# Side-chain recognition of a DUF4256 protein by a minibinder

The target is a DUF4256 domain-containing protein from Haploplasma modicum.

Target sequence: MEKYNELLNLLEKRFKENANRHKNVKWETIYNKINNDSTLKILANMEKTGGEPDLVIINERFAYVDLVKESPSHRRSLCYDDLALEKRKLNKPNGSALALSLKLGLTLLNEEEYKLVQNIEKIDEKTSSWLNTPKDIRTLNGAIFGERRFNHVFISANGAESYYASRGFRTIYYL

Starting minibinder: SEREKKIKKKLRKFLEEVREDMKTNPVYEGLSKEKLDMIDFSVKRYLDGLYYPLKEGEKVNVEDQFEDIRKDARWHARQ

Backbone model:
């Protein structure tokens, strides 16, 4: 009970300070859906790793998404997945975006979800985020990412093994 | 600031190196002007992204970042 009180207070404060993210949804509705140990553990994982999760509505579903304006350094400098990580012999990053998200019990935003979130909040104006990559692109040794530059949202690709200091990841958790 | 000026100069120098590579490396032969412009734009975006961590004083292996950008430009040429 007490182990998640600080998290719940933070999530409530963030929710109420960012009403534009939630349409007309009441906090009590969200509180009743998230106030259980399994959900709070996931949301704690998002918060502990610097995601600053907050509630959005995506295709009529409630979801918590990492909405920090720019992913912190410890969420960046990652290649796409562990297969790509294993292929690097020199200058290996500390991990991969996909493996870390899965370890936290989360999934990466896909392209559609990323675009919808970018219509709600201007994110990744200085950093970028690996996105859940379609199999056909991955088999060509690529992975996709998103960013906002020139106030325009770009969906692009890199080799999956690339790691950039500005390249992190964002996760989503549907309620 | 003087630090920010040094960072921008280094990034611009590298952009010119990629542009020279695009003129001389066989992987770029036969590509349309449109395709070459798309690659150039992508490299500029990768470098712009690198500016933020460098400006914030994060420890970045700049040469490794540059090598990854060069590889990605060539990867785009093959797609």
């Amino acid at each position: 009970m007490e182990k998640y009180n600080e998290l719940l207070n933070l999530l409530e404060k963030r929710f109420k300070e960012n009403a534009n993210r939630h349409k007309n949804v009441k906090w009590e509705t969200i509180y009743n859906k998230i106030n259980n140990d399994s959900t709070l553990k996931i949301l704690a994982n998002m918060e502990k790793t610097g995601g600053e999760p907050d509630l959005v509505i995506i295709n009529e579903r409630f979801a918590y998404v990492d909405l920090v304006k720019e992913s912190p350094s410890h969420r960046r400098s990652l290649c796409y997945d562990d297969l790509a990580l294993e292929k690097r012999k020199l200058n290996k990053p500390n991990g991969s975006a996909l493996a870390l998200s899965l370890k936290l019990g989360l999934t990466l935003l896909n392209e559609e979800e990323y675009k919808l979130v970018q219509n709600i909040e201007k994110i990744d104006e200085k950093t970028s985020s690996w996105l859940n990559t379609p199999k056909d692109i991955r088999t060509l040794n690529g992975a996709i990412f998103g960013e906002r530059r020139f106030n325009h949202v770009f969906i692009s690709a890199n080799g999956a093994e690339s790691y950039y200091a500005s390249r992190g990841f964002r996760t989503i958790y549907y309620l | 600031s003087e630090r920010e000026k040094k960072i921008k100069k280094k990034l611009r120098k590298f952009l010119e190196e990629v542009r020279e590579d695009m003129k001389t490396n066989p992987v770029y032969e036969g590509l349309s002007k449109e395709k070459l412009d798309m690659i150039d734009f992508s490299v500029k975006r990768y470098l712009d992204g690198l500016y933020y961590p460098l400006k914030e004083g994060e420890k970045v292996n700049v040469e490794d970042q540059f090598e990854d950008i060069r590889k990605d430009a060539r990867w785009h040429a093959r797609q």

Every structure and binding effect described here is a computational prediction, not a measurement.

## Round 1: L50M+Y52S

In the binder's second helix, Leu50 grazes the target's Ala165 and Ser166, while Tyr52 lies against its Lys126 and Thr127. With both replaced, predicted binding is much weaker. Met50 only brushes the target's Tyr164, Ser52 retains just Lys126, and hydrogen bonds to the target's Tyr163 and Tyr164 backbone disappear. This round alone cannot separate the two substitutions.

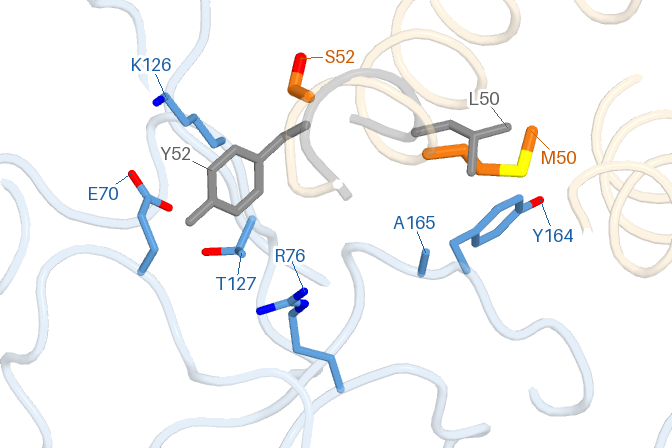
L50M+Y52S near target Lys126, Thr127, Tyr164 and Ala165, with old side chains gray, new ones orange and target residues blue. Each close-up shows one of several predicted models, with close polar atoms joined by dashes; the description keeps to bonds found in a majority of the models.

## Round 2: Y52S

The same serine now replaces the binder's Tyr52 alone, removing the ring beside target Lys126 and Thr127. The design ranks far worse than the parent sequence, so Y52S is sufficient for a large loss. Serine is probably too small to cover this patch: contact with Thr127 goes, as do hydrogen bonds elsewhere to the target's Asn91 and Tyr163.

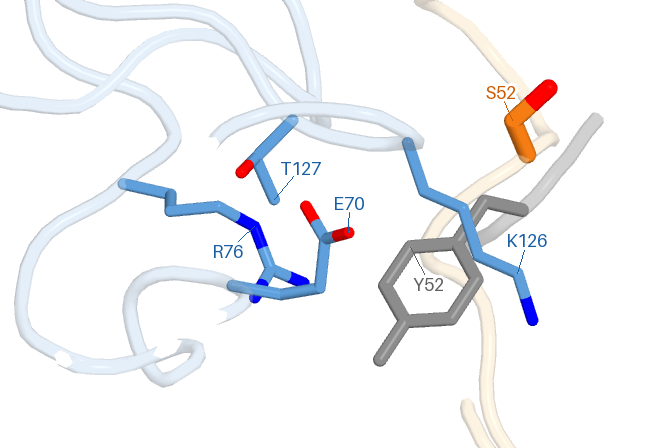
Y52S beside target Lys126 and Thr127.

## Round 3: P53K

The binder's Pro53, in the second helix, rests against target Ala165 and Ser166. Lysine here is predicted to be strongly deleterious, and the complex can no longer be modelled reliably. A long, charged chain may fit poorly where a compact ring sat.

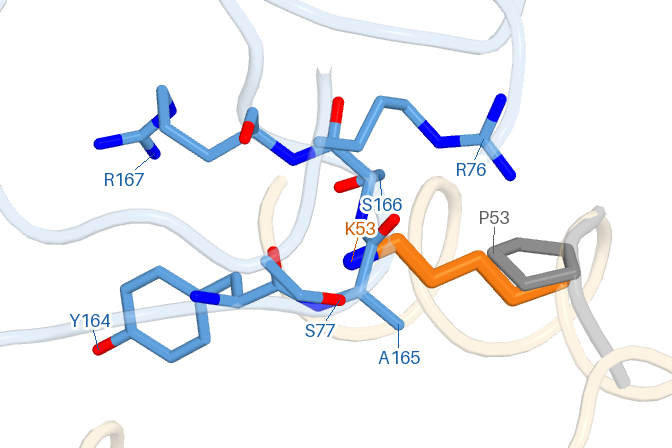
P53K, overlaid on the earlier pose, near target Ala165, Ser166 and Arg167.

## Round 4: D72N+W75H

In the binder's third helix, Asp72 hydrogen-bonds to target Asn158, Ser162, Tyr164 and the Gly159 backbone, while Trp75 covers Gly142, Ala157 and Asn158. Predicted binding is greatly reduced, and no dependable binding mode emerges. Losing either the carboxylate or the broad indole surface could be responsible.

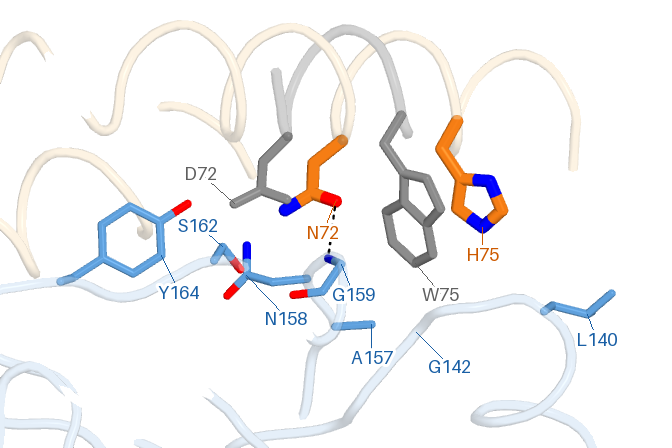
D72N+W75H near target Gly142, Ala157, Asn158, Ser162 and Tyr164.

## Round 5: Q65N

Gln65, in the binder's third helix, hydrogen-bonds to the backbone of target Tyr163 and Ala165 and touches Tyr164. The variant ranks far worse, and its placement is uncertain. Asparagine keeps the amide but is one methylene shorter, suggesting that reach matters here.

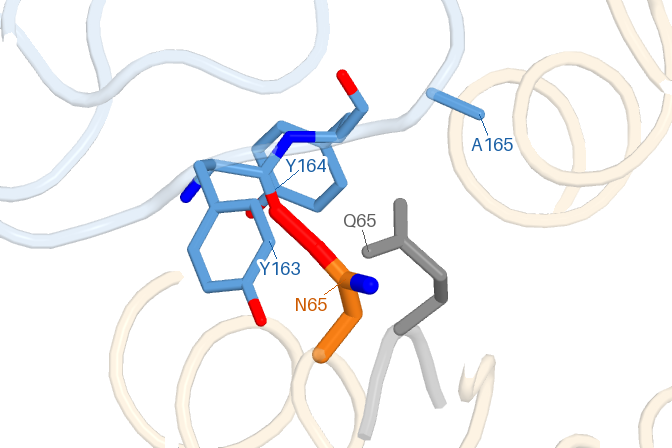
Q65N beside target Tyr163, Tyr164 and Ala165.

## Round 6: D68R

A turn further along, the binder's Asp68 forms a salt bridge with target Arg88 and hydrogen-bonds with Tyr163 and Tyr164 through backbone groups. Reversing its charge makes predicted binding weaker. Arg68 lies against both tyrosines, but loses the bond to Tyr163 and brings a positive charge close to Arg88. Repulsion likely contributes.

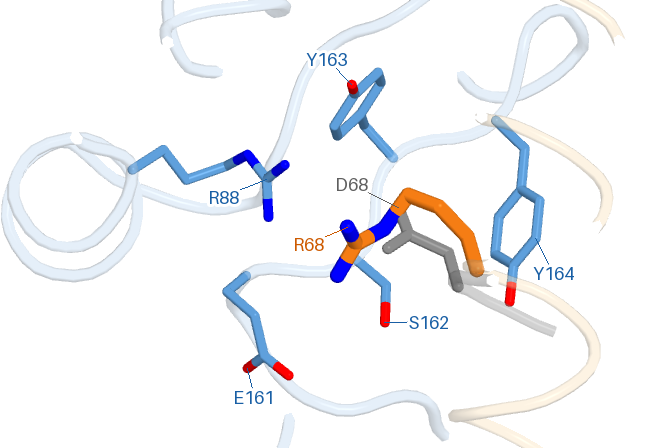
D68R near target Arg88, Tyr163 and Tyr164.

## Round 7: F41W+E58Y

The binder's Phe41, in the second helix, meets target Phe150 and Phe154, and its loop residue Glu58 pairs with target Arg76. Together the substitutions are predicted to be highly deleterious, leaving no trustworthy model of the complex. Tryptophan may crowd the aromatic cluster, and tyrosine cannot form the salt bridge, but their effects are not separable.

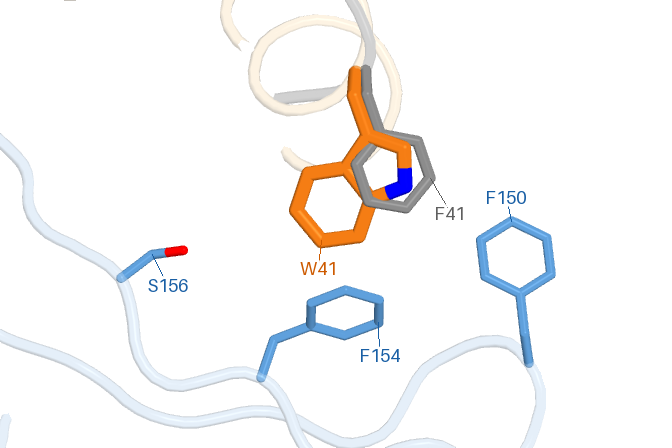
F41W, overlaid on the earlier pose, near target Phe150 and Phe154.

## Round 8: Y52I

Isoleucine replaces the binder's Tyr52, which spans target Lys126 and Thr127. The design ranks worse, though less severely than with serine. Ile52 also touches only Lys126, so nonpolar bulk seems to compensate partly for the ring without matching its reach.

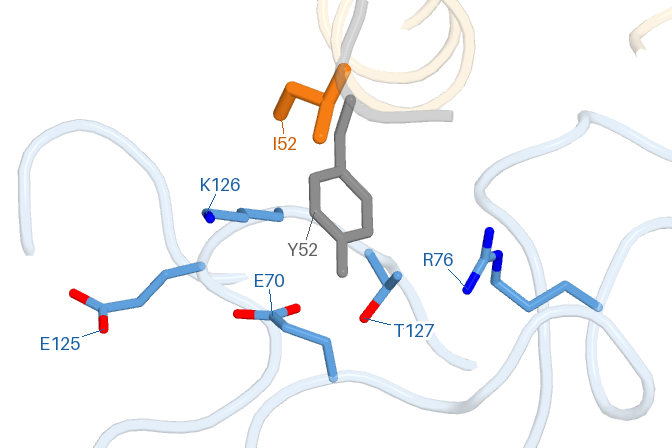
Y52I beside target Lys126 and Thr127.

## Round 9: R45D+P53E

Arg45, in the binder's second helix, forms a salt bridge with target Glu147, lies along Phe154 and hydrogen-bonds to Ser156. The binder's Pro53 contacts target Ala165 and Ser166. Predicted binding is much weaker, with no reliable docking arrangement. Asp45 might repel Glu147, but Glu53 could equally be responsible, given the result with lysine there.

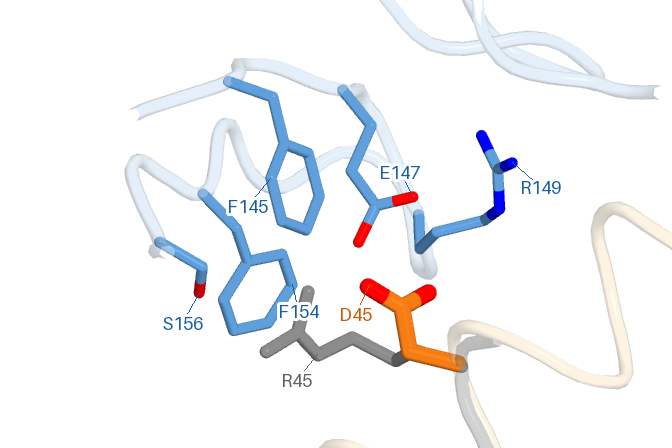
R45D, overlaid on the earlier pose, near target Glu147, Arg149, Phe154 and Ser156.

## Round 10: R45I

This time the binder's Arg45, the partner of target Glu147, Phe154 and Ser156, changes alone. Predicted binding is improved, and R45I joins the parent sequence. Ile45 gives up those contacts and settles against target Arg149 and Phe150, while the binder's Tyr46 gains contact with target Tyr164. Nonpolar packing apparently makes up for the salt bridge, which may be worth little if exposed to water.

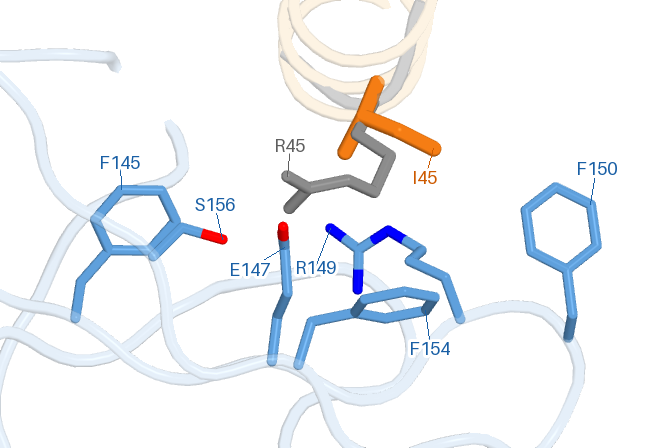
R45I among target Glu147, Arg149, Phe150 and Phe154.

## Round 11: K59P+D68N

The binder's loop residue Lys59 has no lasting contact with the target, whereas its Asp68 engages target Arg88, Tyr163 and Tyr164. The pair ranks better, and both substitutions are carried forward.

Asn68 loses the salt bridge but keeps the backbone hydrogen bonds and lies against both tyrosines. Pro59 stays clear of the target, and some hydrogen bonds elsewhere lapse, so the contacts do not explain the gain. Proline may stiffen the loop, but neither substitution can be credited alone.

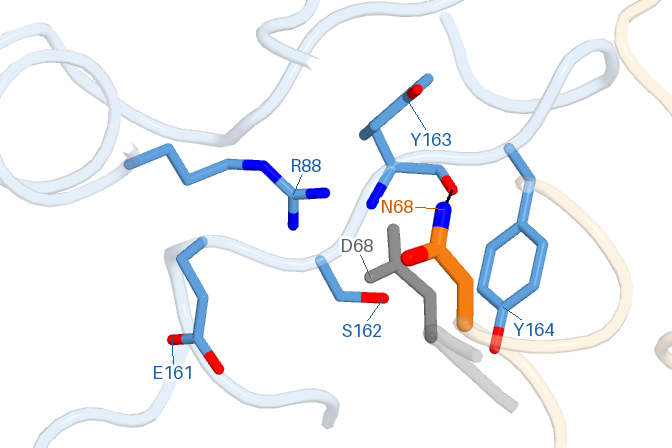
D68N near target Arg88, Tyr163 and Tyr164.

## Round 12: Y52D

In the current parent sequence, Tyr52 touches the target's Glu70 as well as Lys126 and Thr127. With aspartate, predicted binding is sharply reduced. Asp52 gains a salt bridge to Lys126 but loses the other contacts. The binder's Ile45 also parts from target Phe150, and its Asp48 from target Arg149. As with serine and isoleucine, the ring's coverage appears hard to replace.

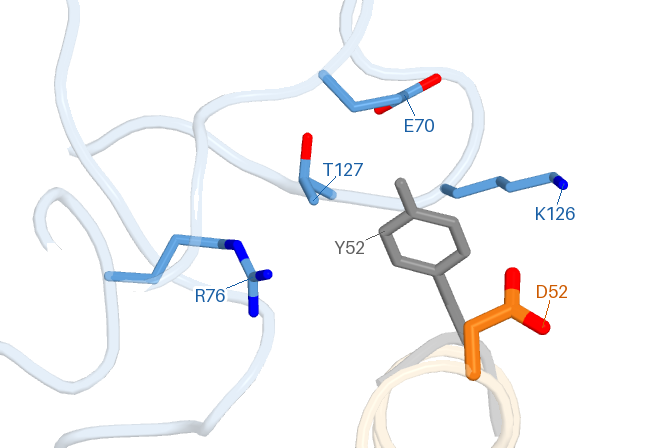
Y52D near target Glu70, Lys126 and Thr127.

## Round 13: S42L

Ser42, in the binder's second helix, makes no persistent contact with the target. Leucine is predicted to be deleterious. It merely skims the target's Ser156, perhaps adding nonpolar bulk with little to bury it against, though the contacts offer no clear explanation.

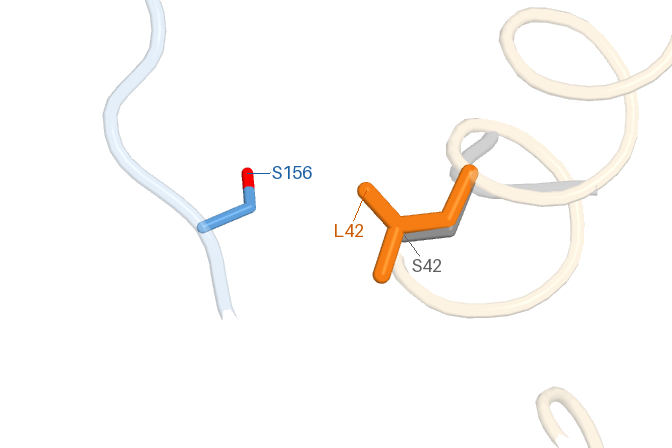
S42L beside target Ser156.

## Round 14: M22A

Met22 lies in the binder's first helix, away from the target. Trimming it to alanine makes the design rank worse. Ala22 is also out of contact, and the only change at the interface, the binder's Lys71 moving away from the like-charged target Arg88, does not account for the loss. Methionine may support the binder's own fold.

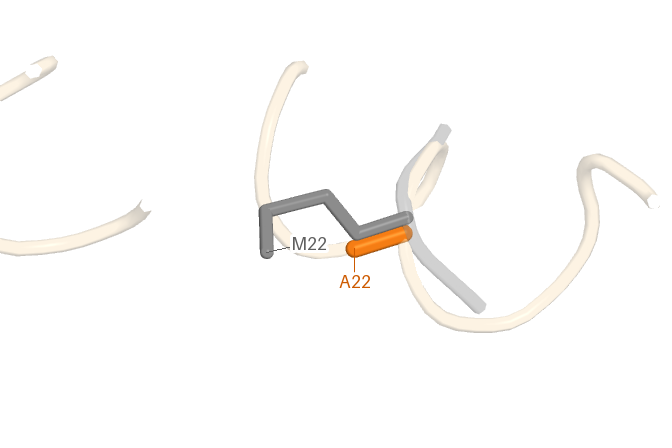
M22A, with no target residue close enough to be drawn.

## Round 15: Y46L

Tyr46, in the binder's second helix, hydrogen-bonds to target Asn158 and touches Tyr164. With leucine, predicted binding is stronger, and the parent sequence takes on Y46L.

Leu46 keeps the Tyr164 contact without the hydrogen bond. Meanwhile, the binder's Asp64 and Gln65 regain hydrogen bonds to target Tyr163, and its Ile69 backbone gains one to target Tyr164. The smaller side chain may let the third helix seat better against this loop.

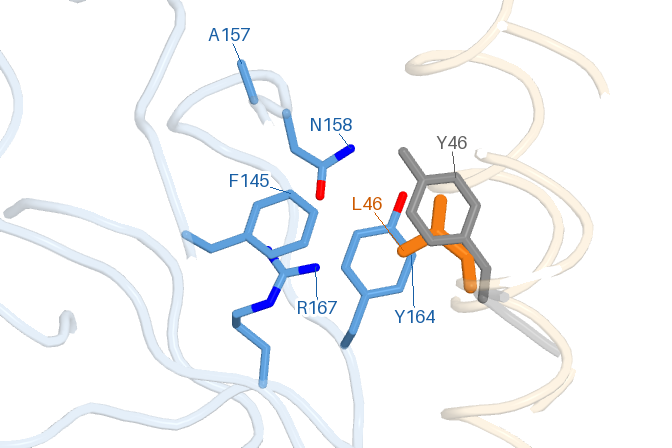
Y46L near target Phe145, Asn158 and Tyr164.

## Round 16: N68L

The binder's Asn68 now hydrogen-bonds to target Arg88, in addition to its bonds with Tyr163 and Tyr164. Predicted binding is reduced by leucine. Leu68 contacts both tyrosines, but its side chain cannot hydrogen-bond to Arg88 or Tyr163. The binder's Ile69 and Asp72 also lose bonds to target Tyr164, and Asp72 to Ser162. Taken with D68R, this suggests a need for a small polar group that accepts hydrogen bonds.

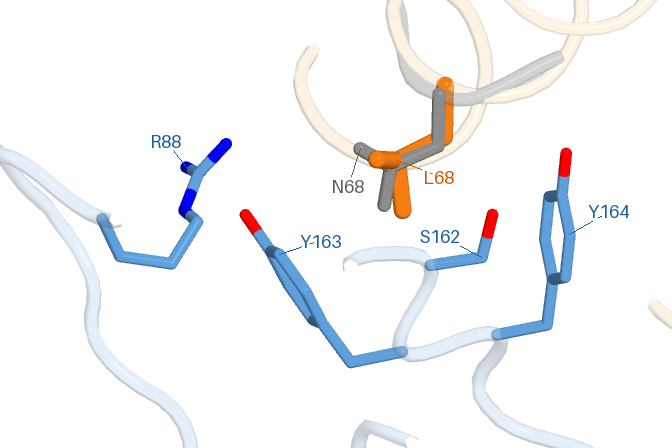
N68L near target Arg88, Ser162, Tyr163 and Tyr164.

## Round 17: I45Q+Q65W

The binder's Ile45 rests against target Arg149 and Phe150, and its Gln65 bonds to the backbone of target Tyr163 and Ala165. The double substitution ranks far worse. Gln45 makes only glancing contact, while Trp65 touches Tyr164 but forfeits the backbone bonds. The binder's Ile69 and Asp72 lose hydrogen bonds too. Q65N makes position 65 a plausible cause, although I45Q may contribute.

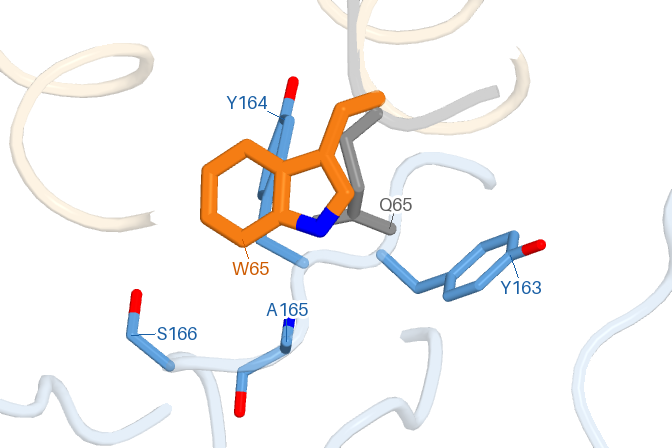
Q65W beside target Tyr163, Tyr164 and Ala165.

## Round 18: I45R+N68D

These substitutions restore the binder's starting residues in place of Ile45, which contacts target Arg149 and Phe150, and Asn68, which bonds to target Arg88, Tyr163 and Tyr164. Predicted binding is essentially unchanged, and the parent sequence is retained.

The salt bridges to Glu147 and Arg88 return. With Leu46 and Pro59 present, the charged and uncharged pairs thus appear comparable, though opposing effects at the two positions could cancel.

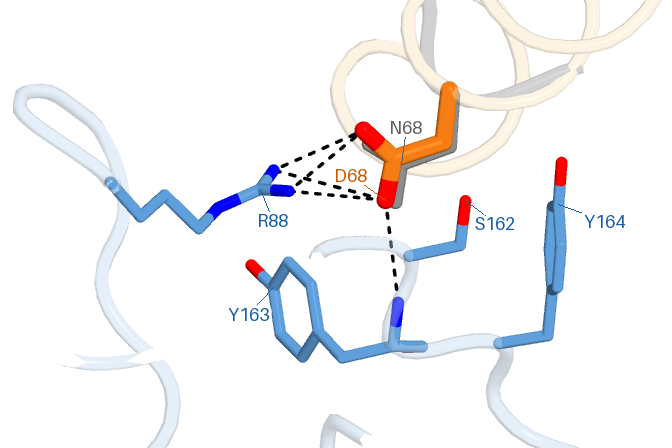
N68D near target Arg88, Tyr163 and Tyr164.

## What the target wants from a binder

The best design carries R45I+Y46L+K59P+D68N. It ranks far better than the start, and its interface is predicted with confidence.

Final sequence: SEREKKIKKKLRKFLEEVREDMKTNPVYEGLSKEKLDMIDFSVKILLDGLYYPLKEGEPVNVEDQFENIRKDARWHARQ

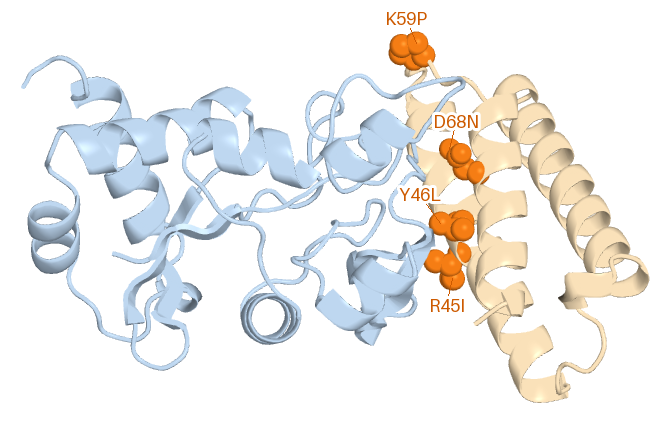
The final complex, with the target pale blue, the binder pale orange and side chains that differ from the start as orange spheres.

The predictions favor a binder that meets the target's Ser162 to Ala165 loop with well-placed polar groups: glutamine at 65, and asparagine or aspartate at 68, near target Arg88. The binder's Asp64 and Asp72 extend this network, with Trp75 and His76 beside target Ala157. Asp72 and Trp75 were tested only together, and Asp64 and His76 not at all.

On the binder's second helix, the predictions favor tyrosine at 52 over target Lys126 and Thr127, proline at 53 against Ala165, and leucine at 46 against Tyr164. Position 45 accommodates isoleucine or arginine, beside Phe41 and its contacts with target Phe150 and Phe154. The binder's Asp48 and Glu58 pair with target Arg149 and Arg76, though their individual contributions are unknown. Away from the interface, Met22 is worth keeping and Pro59 may help.

The predictions disfavor smaller side chains at 52, lysine at 53, a shorter amide at 65, arginine or leucine at 68, and leucine at 42. Across these rounds, close fit and hydrogen bonds to the target's backbone appear to be better guides than salt bridges alone.